# Side-chain replacements in a nanobody designed against a DUF3148 domain-containing protein

The target is a DUF3148 domain-containing protein from Cyanobacteriota.

Target sequence: MSQSERIRVGDRVKILQPDYVAERMGVVVSPEELPGGQTTGRWIIQVDAEDILLSLTPQEFEVLS

Starting nanobody (VHH), numbered sequentially along the chain: QWQLVESGGGLVQAGGSLRLSCTASGFTEEIYLMGWYRQTAGNEREWVAWILRSGTTGYADSVKGRFTISRDNAKNTVYLQMNSLKPEDTAVYYCAAIARPRGSHIYYRYWGQGTPVTVSS

Backbone model:
Amino acid sequence: MSQSERIRVGDRVKILQPDYVAERMGVVVSPEELPGGQTTGRWIIQVDAEDILLSLTPQEFEVLS
Amino acid sequence: QWQLVESGGGLVQAGGSLRLSCTASGFTEEIYLMGWYRQTAGNEREWVAWILRSGTTGYADSVKGRFTISRDNAKNTVYLQMNSLKPEDTAVYYCAAIARPRGSHIYYRYWGQGTPVTVSS
């Protein structure tokens, strides 16, 4: 598995950006897709202890083991 | 006010099948993704399956090959067909929807009330 292909739904993450949620923990909910199904390269991340989710690039979060 | 209304839960023997449904209403923005979680006593909610508005689906490893998620966009309804049920599938099943309010950069997750499923041996 490549590094970018290792991102999976359910992975625990540390959010790096944007600043207002930096250092918050979260979980990967889904890859982001356009209405036609083409992926954007971004991921929908649910912020821990909240029911809010952000569209983040792989550089904006860190997958935890 | 938005609603997620679940149905189809109940008692079933191991090896049997159930079909859960969840209808979304009252959302002012397009629902991006709908799906199912489940929760057993003493544990956190476990993701089961998602379906994106594009039709792309995803499944937890524990249910692949046995559960199928589908949707009827015209009715804002998702279905979870659960086949080859095992006692380990016993849980309260929760519908979830992800939607982004108009003008927001943030998505929100909304929960249904939960529908109990019991799989007897």

All structures and binding effects described here are predicted by computation, and none is measured.

## 1. T56→H

The T56→H variant, altered in CDR2, is compared with the starting design, which serves as the first reference, and its binding is predicted to be better. Threonine already donates a hydrogen bond to E33 in a target loop. Histidine keeps that bond and also lies against the glutamate, while binder R53 gains contact with target P35. The larger ring plausibly adds contact surface without giving up the polar interaction. This variant becomes the reference.

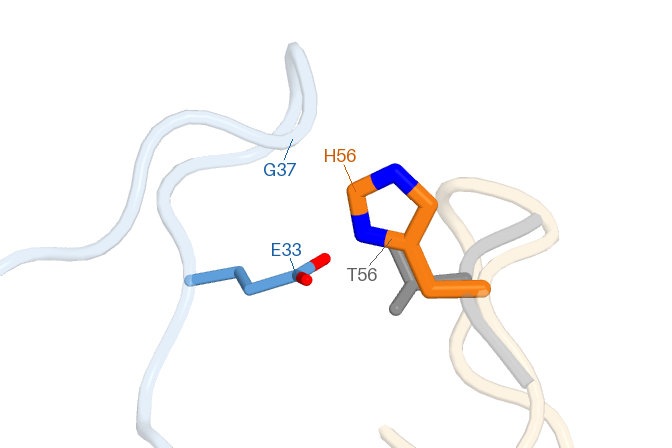
T56→H beside target E33 and G37, with the old side chain in gray, the new one in orange and target residues in blue. The close-ups each come from a single predicted structure, whose polar contacts are dashed; the text follows the consensus of the predictions, so the two can differ.

## 2. Y108→W

For the Y108→W variant in CDR3, predicted affinity falls relative to the reference. Both rings rest against I52 on a target strand, so tryptophan finds no new partner, and binder I106 loses its own contact with that isoleucine. The bulkier indole may crowd this part of the loop. Y108 is retained.

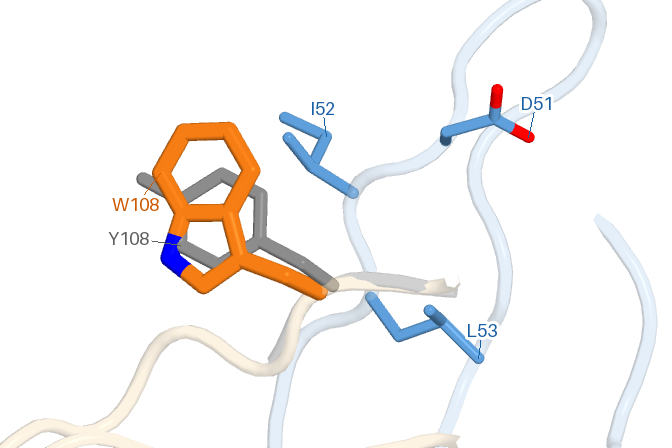
Y108→W with target D51, I52 and L53.

## 3. Y107→F

With Y107→F in CDR3, computed affinity is decreased relative to the reference. Phenylalanine preserves the packing against target I44 and L53 and the main-chain hydrogen bond with L53. Lacking the hydroxyl, however, it cannot hydrogen-bond to target E32, which is the likely cost. The reference is unchanged.

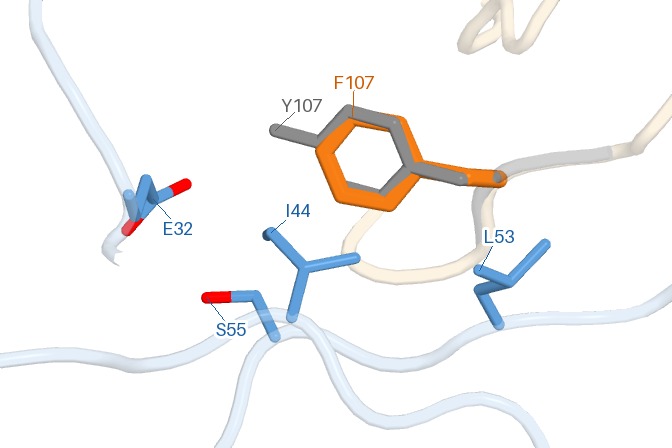
Y107→F with target E32, I44, L53 and S55.

## 4. W50→L, L52→Y and Y107→L

In the variant combining W50→L, L52→Y and Y107→L, predicted recognition of the target is about equal to that of the reference. In CDR2, W50 covers target V9, S30 and P31 and hydrogen-bonds to the V29 backbone, whereas leucine only grazes V29. Binder L107 keeps its hold on target L53 but gives up E32 and I44. Binder Y32, R53 and I106 also lose contacts.

In return, binder Y52 stays against target E33 and adds hydrogen bonds to S30 and the P31 backbone, while binder H105 engages target R42 and S55. Gains and losses appear to offset each other, and the replacements are not carried forward.

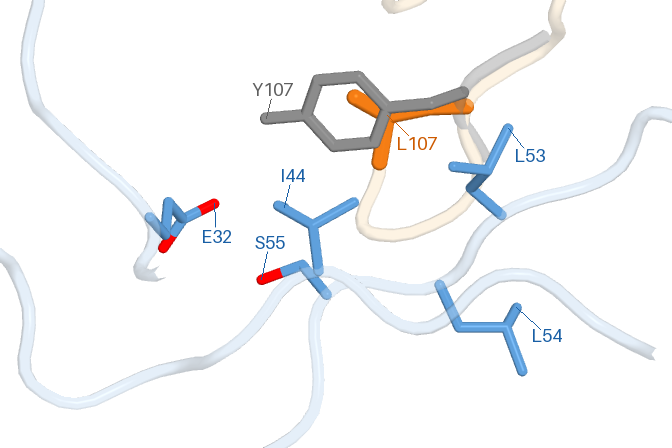
Y107→L with target E32, I44, L53, L54 and S55.

## 5. L33→S, L52→V and R100→Y

Set against the reference, the variant with L33→S, L52→V and R100→Y is predicted to bind far worse. In the reference, binder L52 leans on target E33, binder L33 in CDR1 brushes target V29 and S30, and binder R100 in CDR3 just reaches target E32. The variant cannot be placed reliably on the target, so its contacts are unknown. Shortening both leucines may remove support from the binding surface, but no replacement can be singled out, and none is kept.

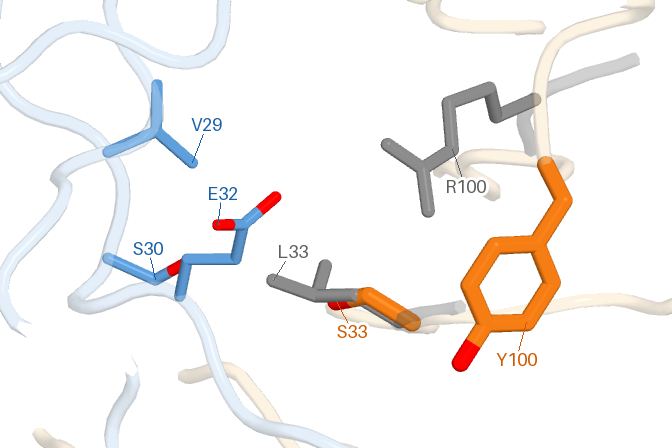
R100→Y and L33→S, superimposed on the reference pose, with target V29, S30 and E32.

## 6. R53→Y, S54→D and R109→L

For the R53→Y, S54→D and R109→L variant, expected affinity falls far below that of the reference. No dependable bound model emerges, leaving only the old contacts as a guide. Binder R53 touches target P35, and binder S54 hydrogen-bonds to target E33, which an aspartate might repel. R109 in CDR3 lies against target Q46 and D51, holding D51 through both a main-chain hydrogen bond and a salt bridge. Leucine cannot supply that charge. Together, the replacements probably suit this acidic surface poorly, and the reference stands.

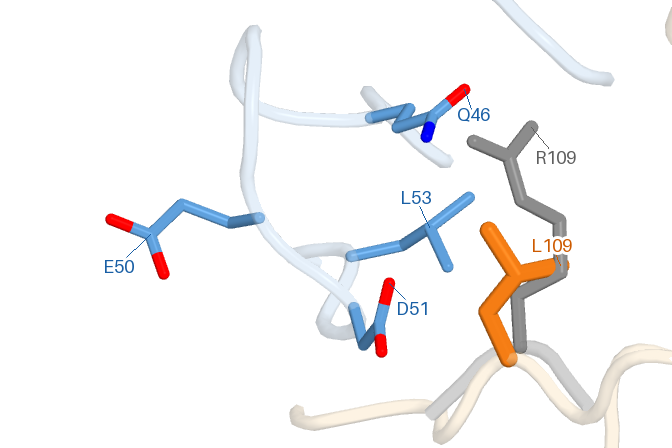
R109→L with target Q46, E50, D51 and L53.

## 7. Y107→H

With Y107→H on the binder, predicted affinity is greatly decreased relative to the reference. Tyrosine links target E32 to the hydrophobic strand residues I44 and L53, whereas the histidine variant has no well-defined binding mode. A smaller, more polar ring is presumably a poor cover for those aliphatic side chains, even though it can form hydrogen bonds. Y107 stays.

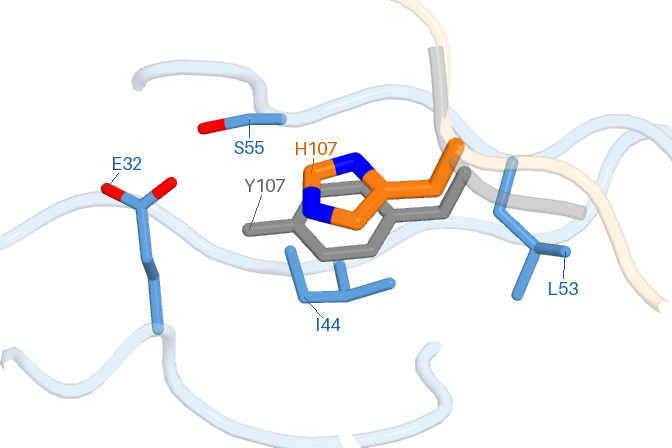
Y107→H with target E32, I44, L53 and S55.

## 8. R100→T

In the R100→T variant, modelled recognition of the target is poorer than in the reference. The CDR3 arginine makes only glancing contact with target E32, and threonine makes no lasting contact at all. Binder I106 also parts from target I52. Losing a positive charge near an acidic loop may matter, although the contacts do not establish a cause. The replacement is dropped.

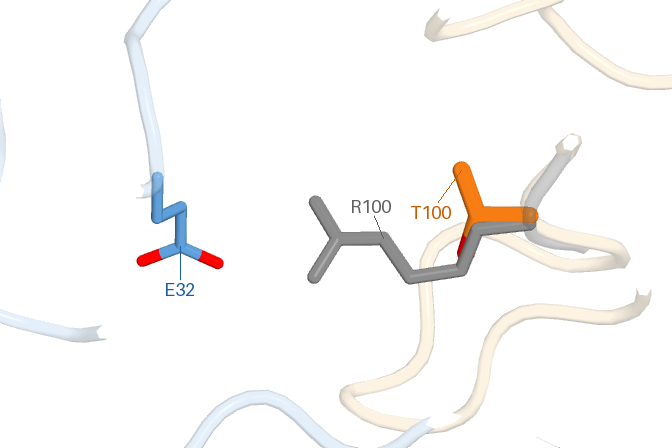
R100→T with target E32.

## 9. Y32→H, H105→M and Y107→R

The variant with Y32→H, H105→M and Y107→R is assessed against the reference, and its computed binding is far worse. Y32 in CDR1 hydrogen-bonds to the backbone of target P31 and E33, while H105 in CDR3 has no regular partner in the reference. The variant's position on the target is uncertain. Arginine at binder position 107 would bring a charge onto target I44 and L53, a plausible penalty given round 7, but the other replacements may contribute. None is adopted.

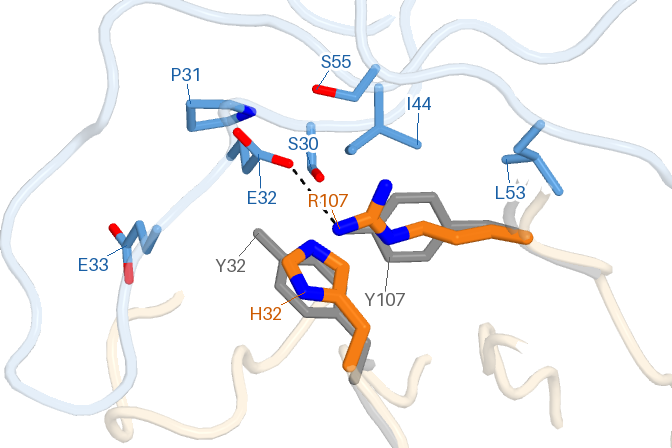
Y107→R and Y32→H with target P31, E32, E33, I44 and L53.

## 10. H56→R, Y108→L and R109→N

For the H56→R, Y108→L and R109→N variant, predicted affinity drops steeply relative to the reference. The replacements affect the binder's histidine on target E33, its aromatic ring on target I52 and its salt bridge to target D51. Neutral asparagine cannot rebuild that bridge, but without a trustworthy complex the loss cannot be apportioned. The reference is kept.

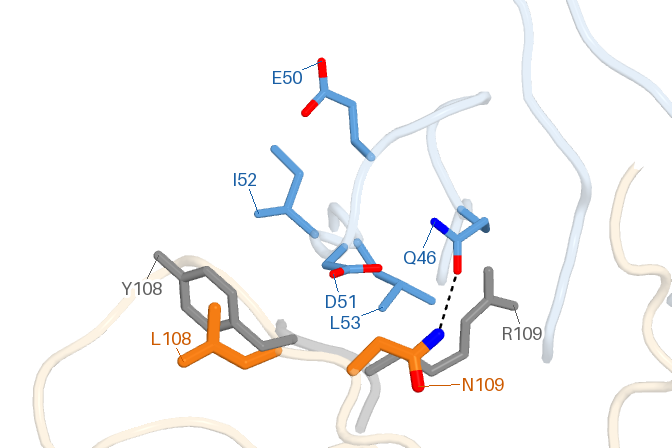
R109→N and Y108→L with target Q46, E50, D51, I52 and L53.

## 11. E30→D

With E30→D in CDR1, expected affinity is lower than that of the reference. Neither acid contacts the target consistently, and the charge is the same. Binder W50 loses its packing against target S30, but the contacts offer no clear explanation. E30 is retained.

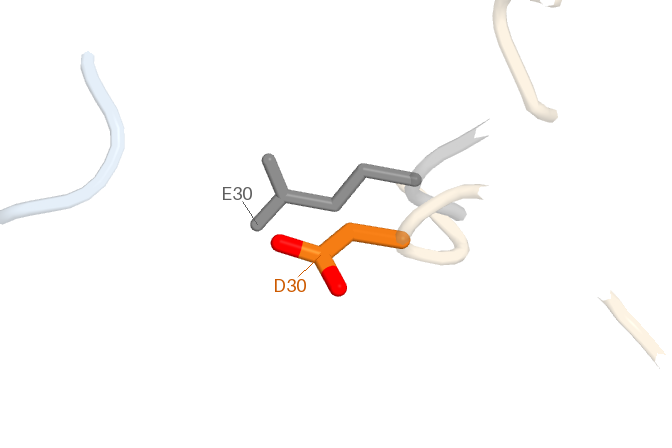
E30→D, with no target residue near enough to be drawn.

## 12. Y107→E, Y108→H and R109→T

In the Y107→E, Y108→H and R109→T variant, predicted recognition is far poorer than in the reference. The original CDR3 segment pairs its backbone with target D51 and L53 and lays its rings over target I44, I52 and L53. No credible bound arrangement is found for the variant. Polar groups over that hydrophobic patch, along with a more negative charge near target E32 and D51, are likely contributors. The segment is left as it was.

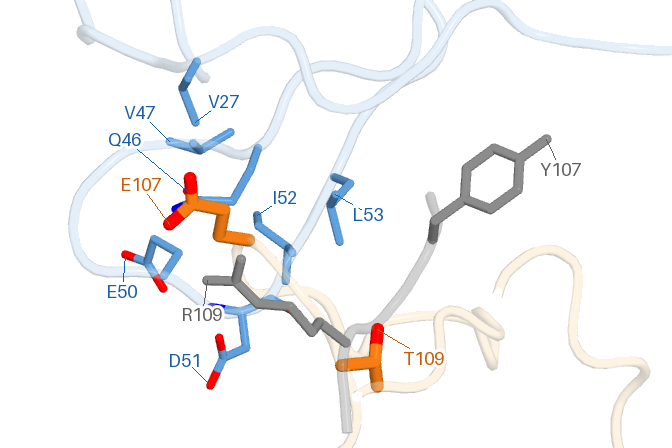
Y107→E and R109→T, superimposed on the reference pose, with target Q46, E50, D51, I52 and L53.

## 13. R53→I

The R53→I variant in CDR2 is compared with the reference, and its binding is predicted to be better. Isoleucine rests against target P35, as arginine does, and a compact nonpolar side chain may suit the proline ring better than a long charged one. Elsewhere, binder S54 gains packing against target E33, and binder H105 settles against target S55 with a main-chain hydrogen bond. Binder I106 loses contact with target I52, suggesting that the same loss is not a sufficient explanation for rounds 2 and 8. This variant, carrying H56 and I53, becomes the reference.

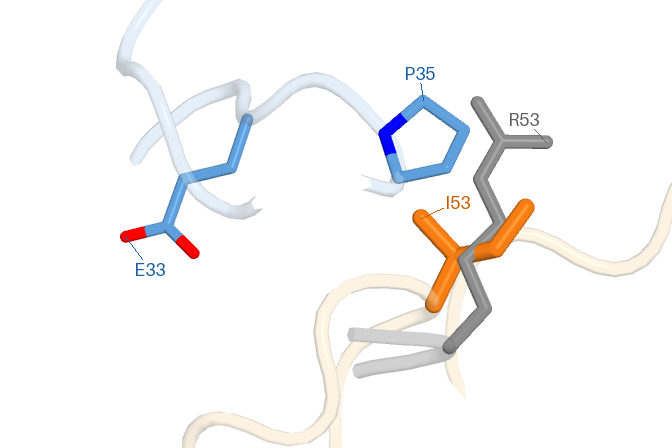
R53→I with target E33 and P35.

## 14. L33→F

For the L33→F variant in CDR1, modelled affinity falls sharply relative to the reference. Leucine only skims target V29 and S30, whereas phenylalanine packs against V29. Binder Y32 and H105 also gain contacts with target E32 and R42, respectively. However, binder W47 and W50 both lose target V9, and W50 loses its hydrogen bond to the V29 backbone. The added bulk seems to disturb tryptophan contacts worth more than those it creates. L33 stays.

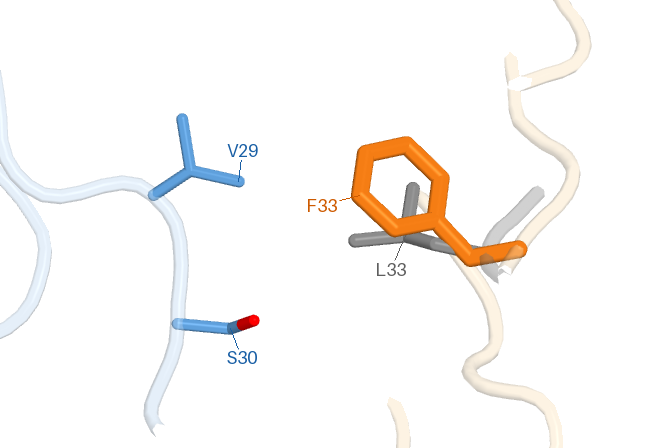
L33→F with target V29 and S30.

## 15. Y32→M, I106→W and Y107→F

With Y32→M, I106→W and Y107→F together, predicted affinity is increased relative to the reference. Binder I106 has only marginal contacts, whereas tryptophan spreads across target Y20, I52 and L54. Binder M32 trades tyrosine's hydrogen bonds to the target backbone for packing against target E32, E33 and I44. Binder F107 again keeps target I44 and L53 while forfeiting the bond to E32.

Nearby, binder E30 and L52 reach target P35 and P31, respectively, and the backbone of binder I53 bonds to target E33. Binder I53 leaves P35, and E33 loses its packing with binder S54 and its hydrogen bond with binder H56. Because Y107→F alone is unfavorable in round 3, the benefit probably comes from W106, M32 or their combination. All three replacements enter the reference.

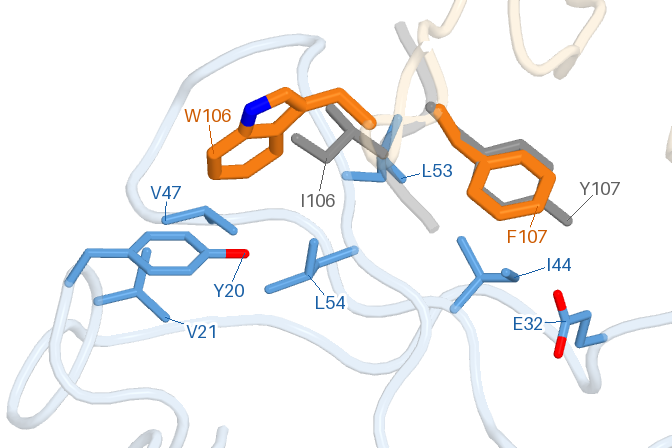
Y107→F and I106→W with target Y20, E32, I44, L53 and L54.

## 16. S54→N, R100→Y and W106→V

In the S54→N, R100→Y and W106→V variant, computed recognition is far poorer than in the reference. Binder N54 preserves serine's hydrogen bonds to target E33 and adds one to the G37 backbone. Binder Y100, replacing an arginine with no stable partner, lies along target E33, L34 and P35 and bonds to that loop's backbone. Binder I53 and H56 regain their contacts with target P35 and E33.

Against these gains, binder V106 retains target I52 but loses Y20 and L54, and binder E30, M32 and I53 each lose a contact gained in round 15. Uncovering the hydrophobic patch is a plausible cause, although it is not tested alone. The reference is unchanged.

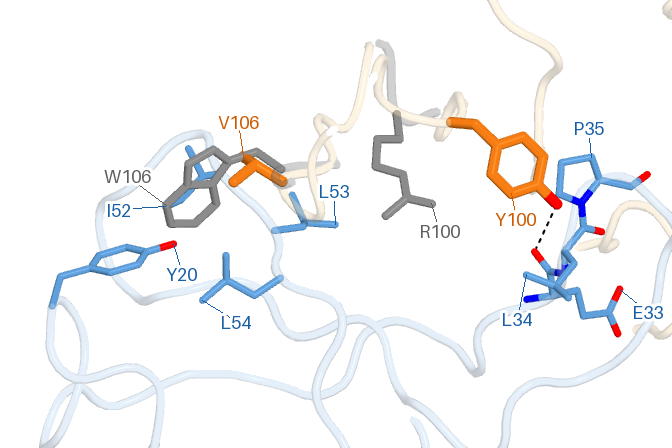
W106→V and R100→Y with target Y20, E33, L34, P35, I52 and L54.

## The final design and the target's preferences

The best design is that of round 15. It carries Y32→M, R53→I, T56→H, I106→W and Y107→F, has a confidently modelled interface, and is predicted to bind far better than the starting nanobody.

Final sequence: QWQLVESGGGLVQAGGSLRLSCTASGFTEEIMLMGWYRQTAGNEREWVAWILISGHTGYADSVKGRFTISRDNAKNTVYLQMNSLKPEDTAVYYCAAIARPRGSHWFYRYWGQGTPVTVSS

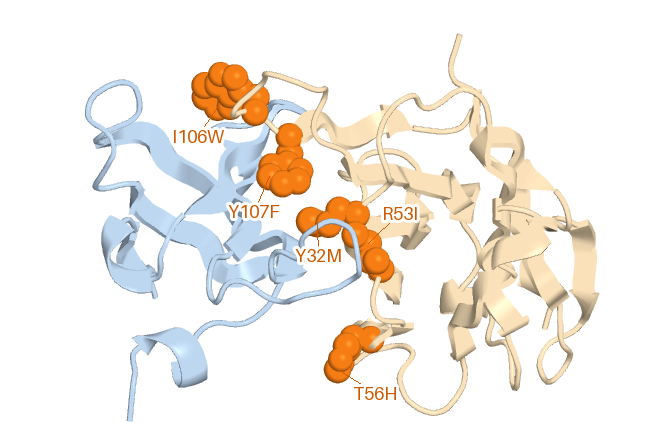
The final complex, with the target in pale blue, the binder in pale orange and side chains that differ from the start as orange spheres.

The predictions favor a CDR3 that pairs its backbone with target D51 and L53 and covers the neighboring hydrophobic surface with aromatic side chains. Binder W106 spans target Y20, I52 and L54, binder F107 covers target I44 and L53, and binder Y108 rests on target I52. At position 107, tyrosine is preferred when compared alone, and phenylalanine is accommodated alongside M32 and W106. Binder R109 supplies a positive charge to target D51, which also accepts a hydrogen bond from framework W111.

Around the target loop from E32 to G37, the favored binder offers nonpolar packing from M32, L52 and I53, hydrogen bonding from S54, and histidine rather than threonine at position 56. Binder W47 and W50 hold target V9, and framework D61 forms a salt bridge with target R8.

The predictions disfavor extra bulk at binder positions 33 and 108, histidine at 107, and the replacements E30→D and R100→T, even though those two sites have little direct contact when tested. Variants that put a charge at 107, remove R109 or shrink W106 also fare badly, although each carries other replacements. Added contacts alone do not ensure better predicted binding, particularly when established aromatic packing is lost.